Scientist: Our target is a bacterial RelE/StbE mRNA interferase, and the site is a mostly helical surface with adjoining strands and loops. The binder is an antibody Fv, its heavy (HC) and light (LC) chains each numbered sequentially.

Target: MAYQIAIKKSAIKSLAKIPEPYFSSLKEAIYGLADNPRPIGYKKLKGRDAYRIRVADYRIIYEIEDKILTIEVIAVGHRREIYE

Starting design: VH: QVQLVESGGGVVRPGRSLRLSCAASGFTFSFRRMNWVRQAPGKGLEWVAYIGPYLGNKYYRDSVKGRFTISRDDSKNTLYLQMNSLRTEDTAVYYCAREDTYGDESSDQFFDKLVWGLGTTVTVSS VL: DIVMTQSPLSLSVTPGEPASISCRSSQSLVPNVLNNVVDWYLQKPGHSPQLLIYLISNRFSGVPDRFSGSGSGTEYTLKISRVEAEDVGVYYCMQLLFGRRTFGQGTKLEIK

A model of the two together, with the target as the first chain:
Amino acid sequence: MAYQIAIKKSAIKSLAKIPEPYFSSLKEAIYGLADNPRPIGYKKLKGRDAYRIRVADYRIIYEIEDKILTIEVIAVGHRREIYE
Amino acid sequence: QVQLVESGGGVVRPGRSLRLSCAASGFTFSFRRMNWVRQAPGKGLEWVAYIGPYLGNKYYRDSVKGRFTISRDDSKNTLYLQMNSLRTEDTAVYYCAREDTYGDESSDQFFDKLVWGLGTTVTVSS
Amino acid sequence: DIVMTQSPLSLSVTPGEPASISCRSSQSLVPNVLNNVVDWYLQKPGHSPQLLIYLISNRFSGVPDRFSGSGSGTEYTLKISRVEAEDVGVYYCMQLLFGRRTFGQGTKLEIK
């Protein structure tokens, strides 16, 4: 695994409220960022130094620091709520 | 009430294949993360593979990567392990294991615990 | 891959005396919702493994208070304050990191 992953406390709390099977699938998508921080279907967010990936109607917002091989997951939530 | 019953074990020569099955009951199988864990005779526990619900993401221990395939059929409540190119060191009891997530009120954290099946024996010998 | 190294691999203890089992990981571990940093399991003879300690130091439901866990970084310890006959079996430390589990080699506990 190349990248270390940090997760903000607020993102952990949001993830905890998401029902199965999406809770597990979101965890697995975050796992995958350690091996590939820019997976197929990623998007750089407009006006932010941040990225997102999708699982069903949910989004994971994260930041990449390539120089120190670190990813920070800053938000997890439903697509309708997370961009605000 | 939760049951995990493995089958498909047997005695085979090196280089051959086996397919293990795990019949699950007593819970919503399609919602659960599933694992295979093995134990060689007189030896310790060794995690083999993992498959997630929904998207079916898969993880393997390095020594089985490319030879073993974990899969699930949620319509049949069944977990599988396809084992190709078997080696003598693959000889073990293979356990199917469901992954439970528990909350710990005092730490505001989760932990993941295995619920184990009965096991099926695979013997790879010349 | 993470390697979990247990010591000792075998332990013979007089009933009523303490026991201590060490586990070293090849990586420094930080707990979060994605990881079980270190859990401890006991496999009694003829049985499936059972959880004793989760997330370094938390006793699972029904586990006697003579069992305790501690550690940080790469060094973790399971202690039994007063060994009883029912404690016989093989003890494993285990780490869950990004969906992958690694067990230590096991420590066999026997009664003298």
């Amino acid at each position: 695994m190349a990248y270390q992953i940090a997760i903000k406390k607020s993102a952990i709390k949001s993830l905890a409220k998401i029902p199965e099977p999406y809770f597990s699938s979101l965890k697995e998508a975050i796992y995958g960022l350690a091996d590939n921080p820019r997976p197929i279907g990623y998007k750089k967010l407009k006006g932010r130094d941040a990225y997102r990936i999708r699982v069903a109607d949910y989004r994971i917002i994260y930041e990449i620091e390539d120089k120190i091989l670190t990813i920070e997951v800053i938000a997890v939530g439903h697509r309708r709520e997370i961009y605000e | 009430q939760v049951q995990l019953v493995e089958s498909g074990g047997g005695v085979v020569r090196p280089g051959r294949s086996l397919r293990l099955s795990c019949a699950a009951s007593g819970f919503t199988f399609s919602f659960r993360r599933m694992n295979w864990v093995r134990q060689a005779p007189g030896k310790g526990l060794e995690w083999v593979a993992y498959i997630g619900p929904y998207l079916g993401n898969k993880y393997y221990r390095d020594s089985v990567k490319g030879r073993f395939t974990i899969s699930r059929d949620d319509s049949k409540n069944t977990l599988y392990l396809q084992m190709n190119s078997l080696r003598t060191e693959d000889t073990a009891v293979y356990y199917c294991a469901r992954e439970d997530t528990y909350g710990d009120e005092s730490s505001d954290q989760f932990f993941d615990k295995l619920v184990w099946g009965l096991g099926t024996t695979v013997t790879v010998s010349s | 891959d993470i390697v979990m190294t247990q010591s000792p691999l075998s332990l013979s203890v007089t009933p009523g005396e303490p026991a201590s089992i060490s586990c070293r990981s090849s990586q420094s571990l930080v707990p979060n919702v994605l990881n079980n940093v270190v859990d401890w399991y006991l496999q009694k003879p003829g049985h499936s493994p059972q959880l004793l300690i989760y997330l370094i130091s938390n006793r699972f439901s029904g586990v006697p208070d003579r069992f305790s866990g501690s550690g940080s970084g790469t060094e973790y310890t399971l202690k039994i304050s007063r060994v009883e006959a029912e404690d016989v079996g093989v003890y494993y430390c285990m780490q869950l990191l990004f969906g992958r589990r690694t067990f230590g080699q096991g420590t066999k506990l026997e009664i003298k």

Colleague: Every structure and binding effect we discuss is computed, not measured. Each mutant is made from, and compared with, the best design so far: the template.

Scientist: Which way does HC G52T shift affinity?

Colleague: Downward; affinity is predicted to drop. This CDR-H2 glycine just grazes target E28. A branched side chain may not fit there, though the mutant's pose is uncertain.

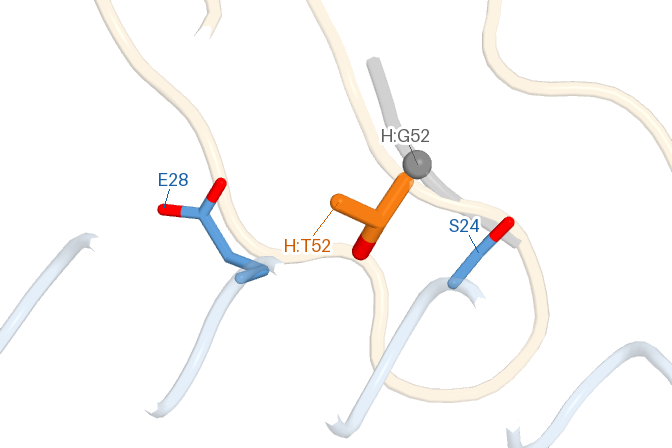
HC G52T near target S24 and E28, with the old residue gray, the new orange and the target's blue. Throughout, dashed lines are the polar contacts of just the one model drawn; the text follows the consensus of the predictions, so the two can differ.

Scientist: Is binding better after HC Y54F + HC Y59T + LC F98K?

Colleague: No, it's predicted to be far worse. In the template, HC Y54 rests on target P21, Y22, V55 and A56, while HC Y59 and LC F98 meet target Y31. Losing those last two rings may matter, but there's no reliable pose to check.

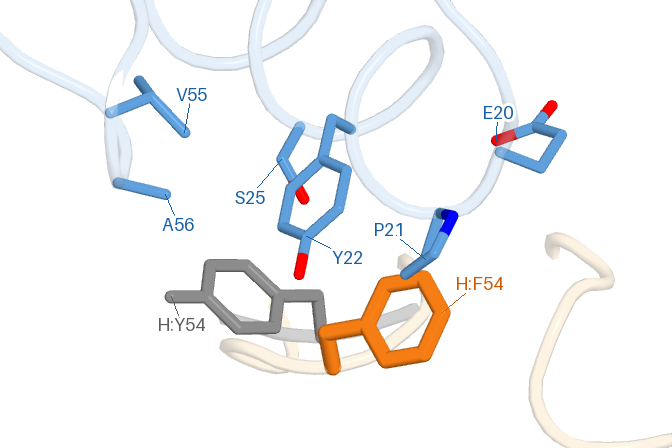
HC Y54F, laid onto the template's pose, near target P21, Y22, V55 and A56.

Scientist: What's HC L55V + HC F110I + LC L34V likely to do?

Colleague: It's expected to diminish binding greatly. HC L55 lies against target S25, HC F110 against target A16, and LC L34 against target I7, K27, I30 and Y31. The new contacts are uncertain, but smaller side chains may leave gaps despite staying hydrophobic.

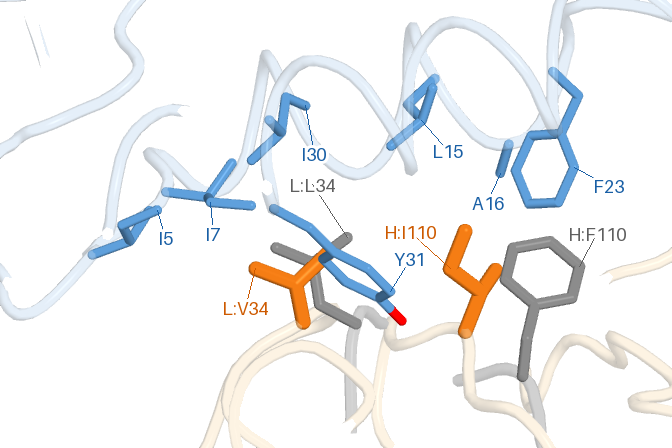
LC L34V and HC F110I near target I7, A16, I30 and Y31.

Scientist: Where does HC L55V + LC L34F + LC F98E move affinity?

Colleague: Downward, by prediction. LC F98, in CDR-L3, covers target I5, Y31 and A34, a largely nonpolar patch that probably suits glutamate poorly. With several mutations and no trustworthy pose, blame stays unassigned.

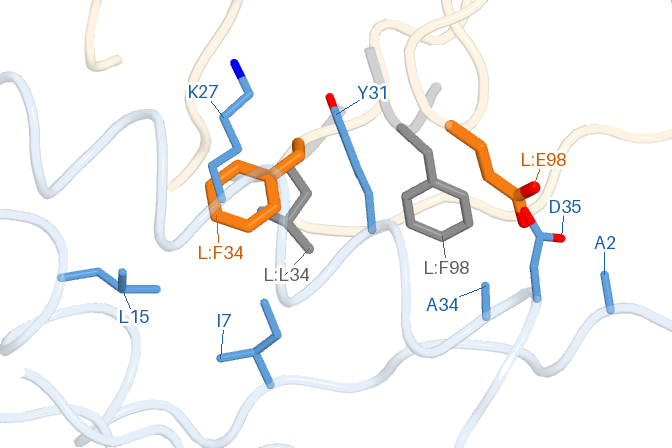
LC L34F and LC F98E near target I7, K27, Y31 and A34.

Scientist: Does HC S30N + HC Y50W + LC F98K improve binding?

Colleague: No, the prediction is much worse. HC S30 only skims target P21, but HC Y50 hydrogen-bonds to target E28, and tryptophan lacks its hydroxyl. Charge also replaces the LC F98 ring again. Either could hurt; the new arrangement is unresolved.

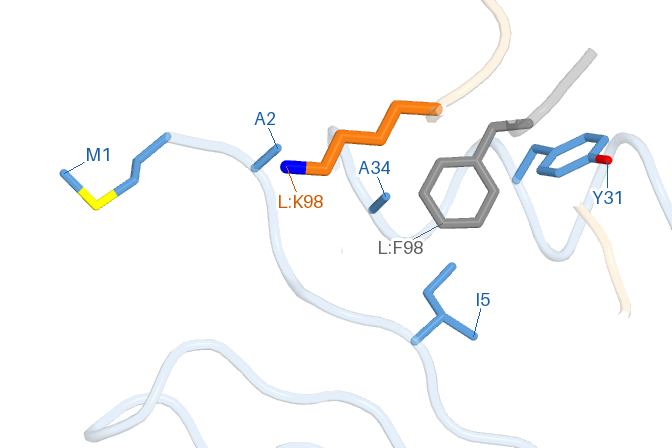
LC F98K near target I5, Y31 and A34.

Scientist: What should we expect from HC G52K + LC N32W + LC L34D?

Colleague: Binding is predicted to be far weaker. HC G52 and LC N32 brush target E28 and I5 respectively, and both gain bulk, while the well-packed LC L34 becomes an acid. Crowding and lost hydrophobic contact are plausible, though no dependable pose confirms them.

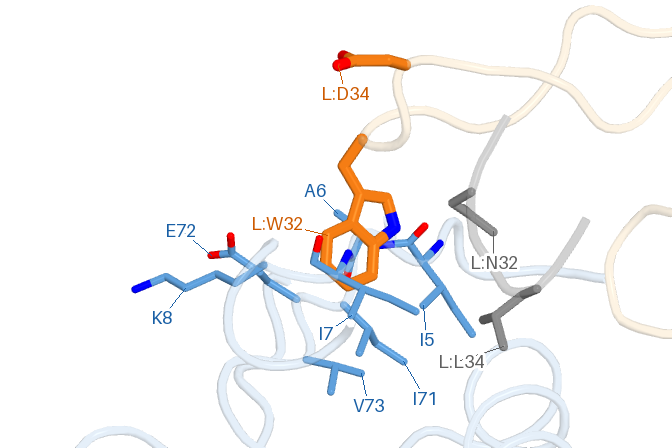
LC L34D and LC N32W, laid onto the template's pose, near target I5, A6 and I7.

Scientist: Predict the affinity shift for HC P53S + HC N57D + LC G99V.

Colleague: Likely steeply downward. HC P53 sits against target P21 and S24, HC N57 hydrogen-bonds to target E28, and LC G99 grazes target Y31. The new aspartate might repel that glutamate, but the mutant can't be placed confidently.

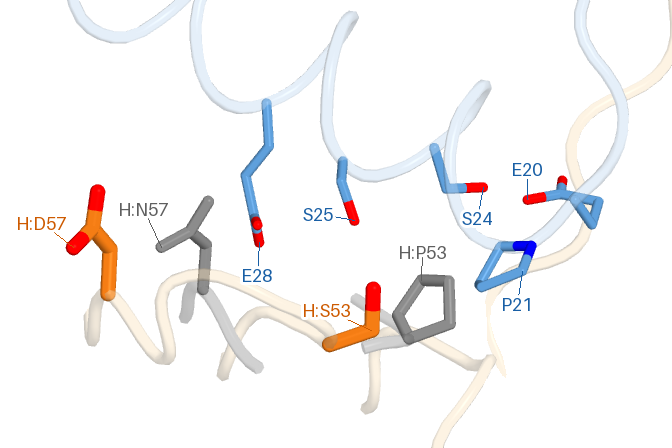
HC P53S and HC N57D near target P21, S24, S25 and E28.

Scientist: Is binding better after HC Y50K alone?

Colleague: No, it's computed to be worse. The tyrosine both leans on and hydrogen-bonds to target E28. An opposite charge apparently doesn't make up for that, though where the lysine ends up is unclear.

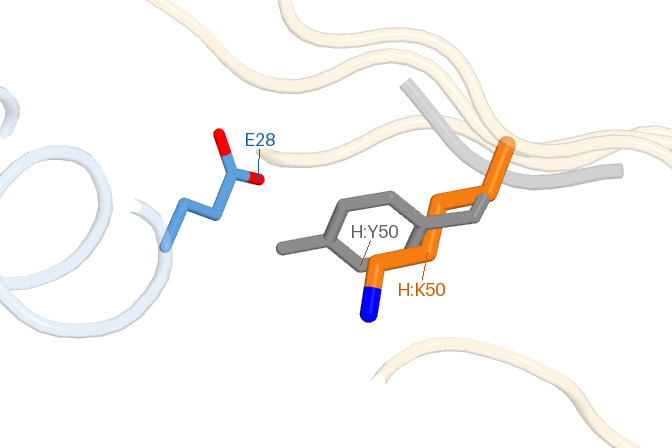
HC Y50K near target E28.

Scientist: What's HC L55E likely to do?

Colleague: It's expected to diminish binding, so the starting design remains the template. Leucine contacts target S25. Glutamate's placement is uncertain, but it may pack less well, and it adds negative charge to a loop facing target E28.

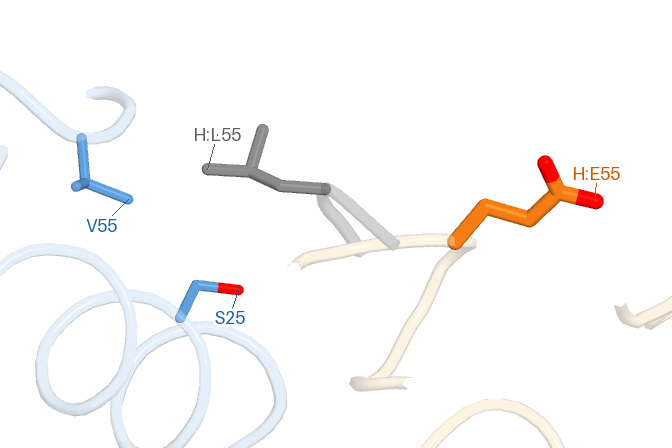
HC L55E, laid onto the template's pose, near target S25 and V55.

Scientist: Which way does LC F98Y shift affinity?

Colleague: Upward; predicted affinity rises a lot, and this becomes the template. The ring keeps target I5, Y31 and A34, reaches target M1, and adds a hydrogen bond to the target I5 backbone. Tyrosine seems to suit a nonpolar patch with a backbone partner beside it. Salt bridges also appear from HC R33 to target E28 and from LC R100 to target D35.

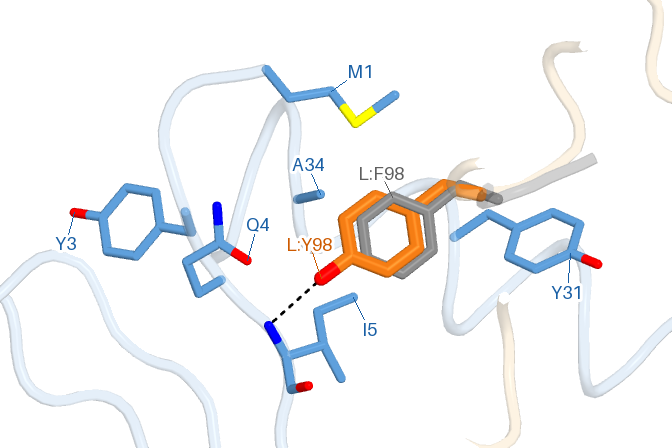
LC F98Y near target M1, I5, Y31 and A34.

Scientist: Is binding better after HC F31Y + HC P53S + HC G103F?

Colleague: Predicted better, yes, and all three carry forward. HC Y31 stays on target E20 and P21 and adds a backbone hydrogen bond with target S24. HC S53 trades proline's packing for hydrogen bonds to target E28. In CDR-H3, HC F103 covers target I12 and A16, where glycine made no steady contact. Meanwhile HC R33 switches its bridge to target E20. This mutant can't separate their contributions.

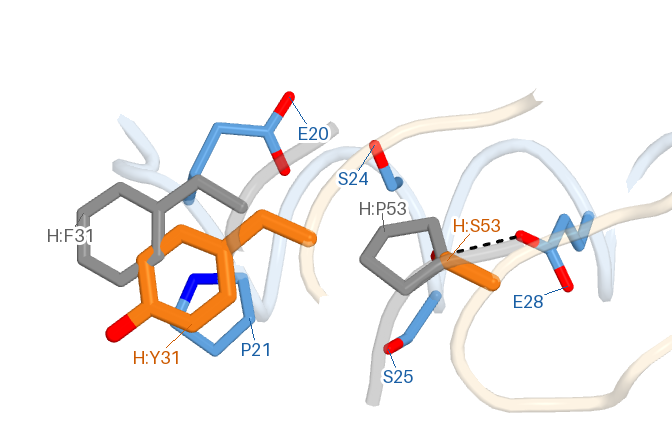
HC F31Y and HC P53S near target E20, P21, S24 and E28.

Scientist: What's the likely effect of HC F103M?

Colleague: Binding is predicted to weaken. Methionine holds target I12 but loses target A16, suggesting that a broad ring covers this hydrophobic helix face better than a flexible chain.

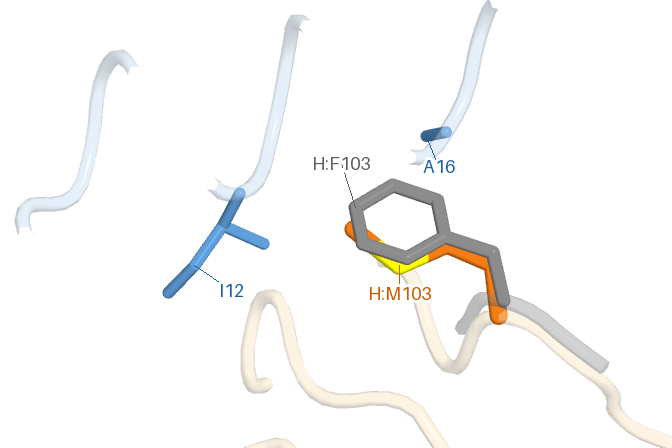
HC F103M near target I12 and A16.

Scientist: Where does HC R33K move affinity?

Colleague: Downward, as modelled. In CDR-H1, lysine keeps the hydrogen bond to target S24 but loses the target E20 bridge and the packing against target K27. It remains close to that positive residue, so it may keep arginine's repulsion with fewer compensations, despite a new bridge from HC E99 to target K27.

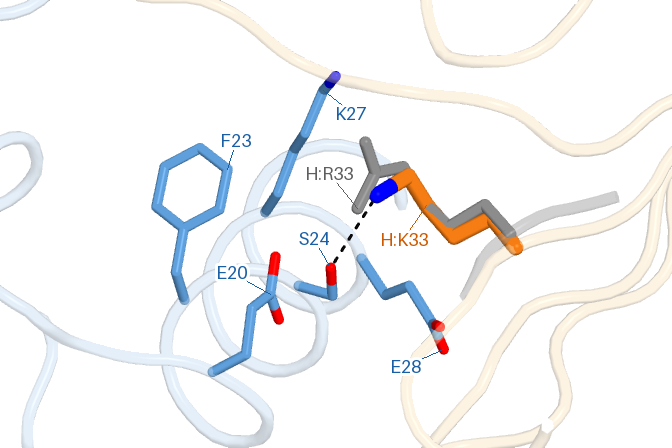
HC R33K near target E20, S24 and K27.

Scientist: Does HC D108Y + LC L34H + LC R100H improve binding?

Colleague: No, it's modelled as far worse. HC Y108 merely rests on target K13, where aspartate formed a salt bridge. LC H34 keeps target I7 but exchanges target K27 for A6, and LC H100 loses target M1 and the target D35 bridge. Other contacts to target E20 and K27 also go, so the cause may be shared.

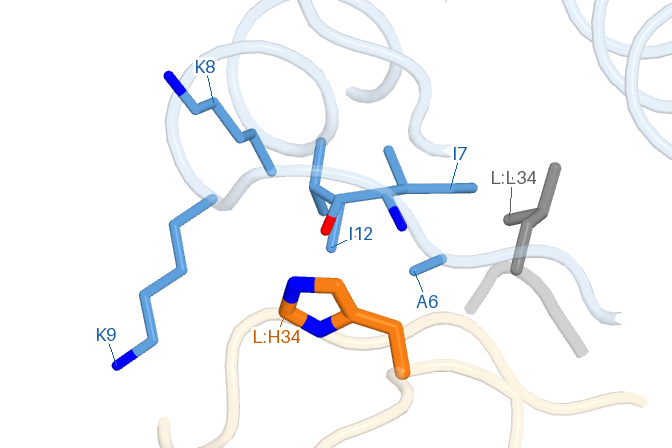
LC L34H near target A6, I7 and I12, with the old binder laid onto the new pose.

Scientist: What's HC Y59R likely to do?

Colleague: It's predicted to diminish binding. Tyrosine only brushes target Y31, G32 and D35, whereas arginine bridges to that aspartate. However, HC R33 loses its hold on target E20, S24 and K27. A local gain apparently can come with costs elsewhere.

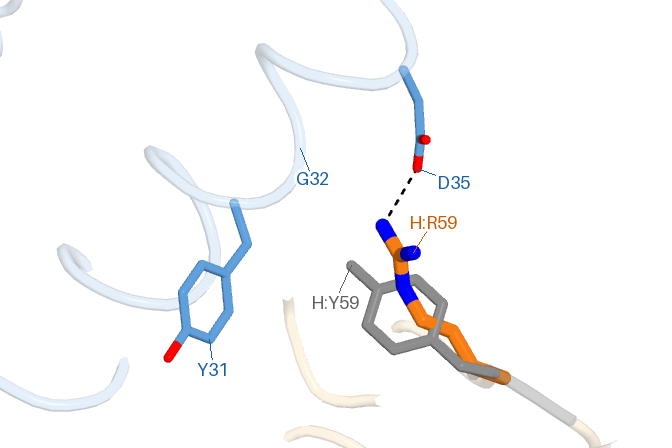
HC Y59R near target Y31, G32 and D35.

Scientist: Predict the direction for HC D108N.

Colleague: Neither; computed affinity is about unchanged, and the template stays. The salt bridge to target K13 becomes a hydrogen bond with packing, which seems a fair exchange.

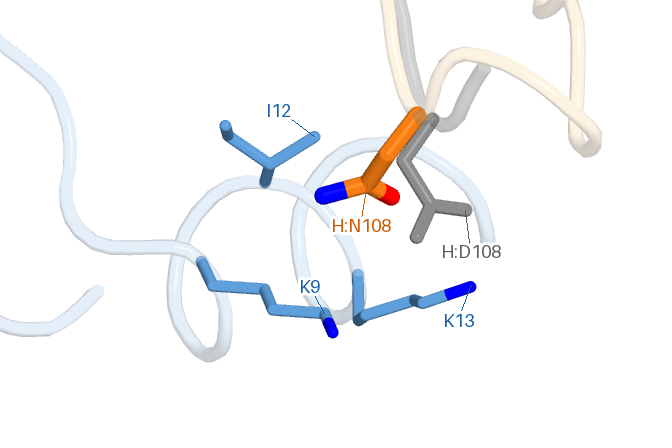
HC D108N near target K9, I12 and K13.

Scientist: Is binding better after HC E99T + HC F103Y + LC N35S?

Colleague: No, it's predicted to be worse. HC Y103 keeps target A16 but loses target I12, perhaps because a hydroxyl suits that nonpolar surface poorly. The other mutations remove faint contacts around target K27 and Y31, and the bridge from HC R33 to target E20 goes, so no single cause is isolated.

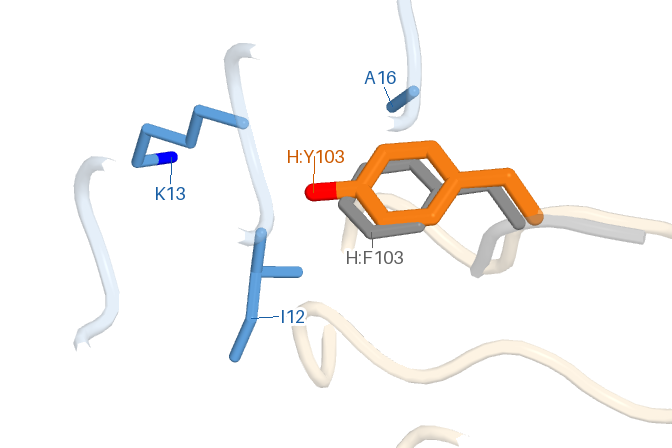
HC F103Y near target I12, K13 and A16.

Scientist: What's HC R33N + LC G99A + LC R100S likely to do?

Colleague: It's expected to enhance binding, making this the template. HC N33 gives up the target E20 bridge and hydrogen-bonds to the target S24 backbone. Unlike lysine, it removes the positive charge beside target K27, which may help. LC A99 still just grazes target Y31, and LC S100 releases target M1 and D35. CDR-H2 reshuffles its hydrogen bonds to target E28 and gains one to the target A56 backbone. The credit belongs to the combination.

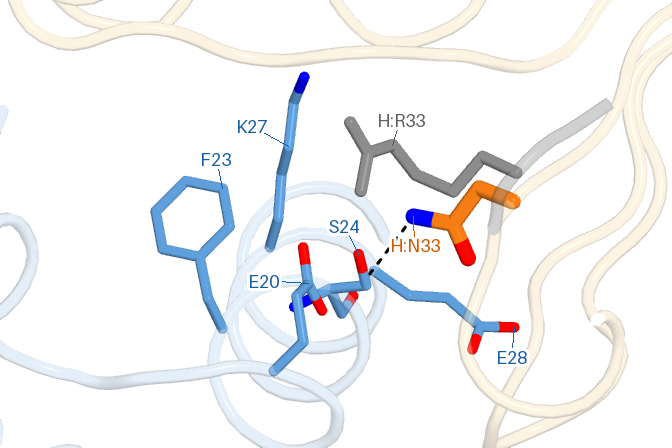
HC R33N near target E20, S24 and K27.

Scientist: Which design is best overall?

Colleague: That one, predicted to bind far better than the start. It carries HC F31Y + HC R33N + HC P53S + HC G103F + LC F98Y + LC G99A + LC R100S.

Final design: VH: QVQLVESGGGVVRPGRSLRLSCAASGFTFSYRNMNWVRQAPGKGLEWVAYIGSYLGNKYYRDSVKGRFTISRDDSKNTLYLQMNSLRTEDTAVYYCAREDTYFDESSDQFFDKLVWGLGTTVTVSS VL: DIVMTQSPLSLSVTPGEPASISCRSSQSLVPNVLNNVVDWYLQKPGHSPQLLIYLISNRFSGVPDRFSGSGSGTEYTLKISRVEAEDVGVYYCMQLLYASRTFGQGTKLEIK

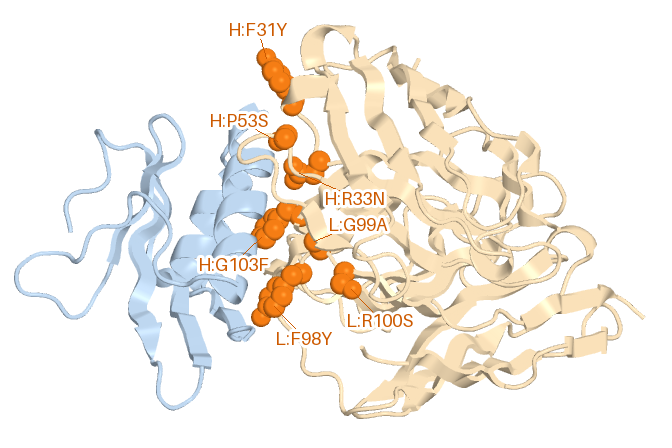
The final complex, with the target pale blue, the binder pale orange and side chains that differ from the start as orange spheres.

Scientist: So what does this target want from a binder?

Colleague: The predictions favor well-fitted cover for its hydrophobic patches. Single mutations support tyrosine at LC 98, against target I5, Y31 and A34 with a hydrogen bond to the target backbone, and phenylalanine at HC 103, across target I12 and A16. LC L34 and HC F110 extend that cover, though they change only in combinations.

Around target E28, they favor a CDR-H2 loop offering backbone hydrogen bonds, with HC Y50, G52 and L55 retained. Target K27 pairs with the acidic HC E99 and D112, and a neutral polar residue at HC 33 appears to suit that neighborhood. At HC 108, aspartate and asparagine serve about equally.

The predictions argue against shrinking or charging the hydrophobic contacts, adding bulk at HC 52, placing lysine at HC 33, and assuming that an extra salt bridge will strengthen binding.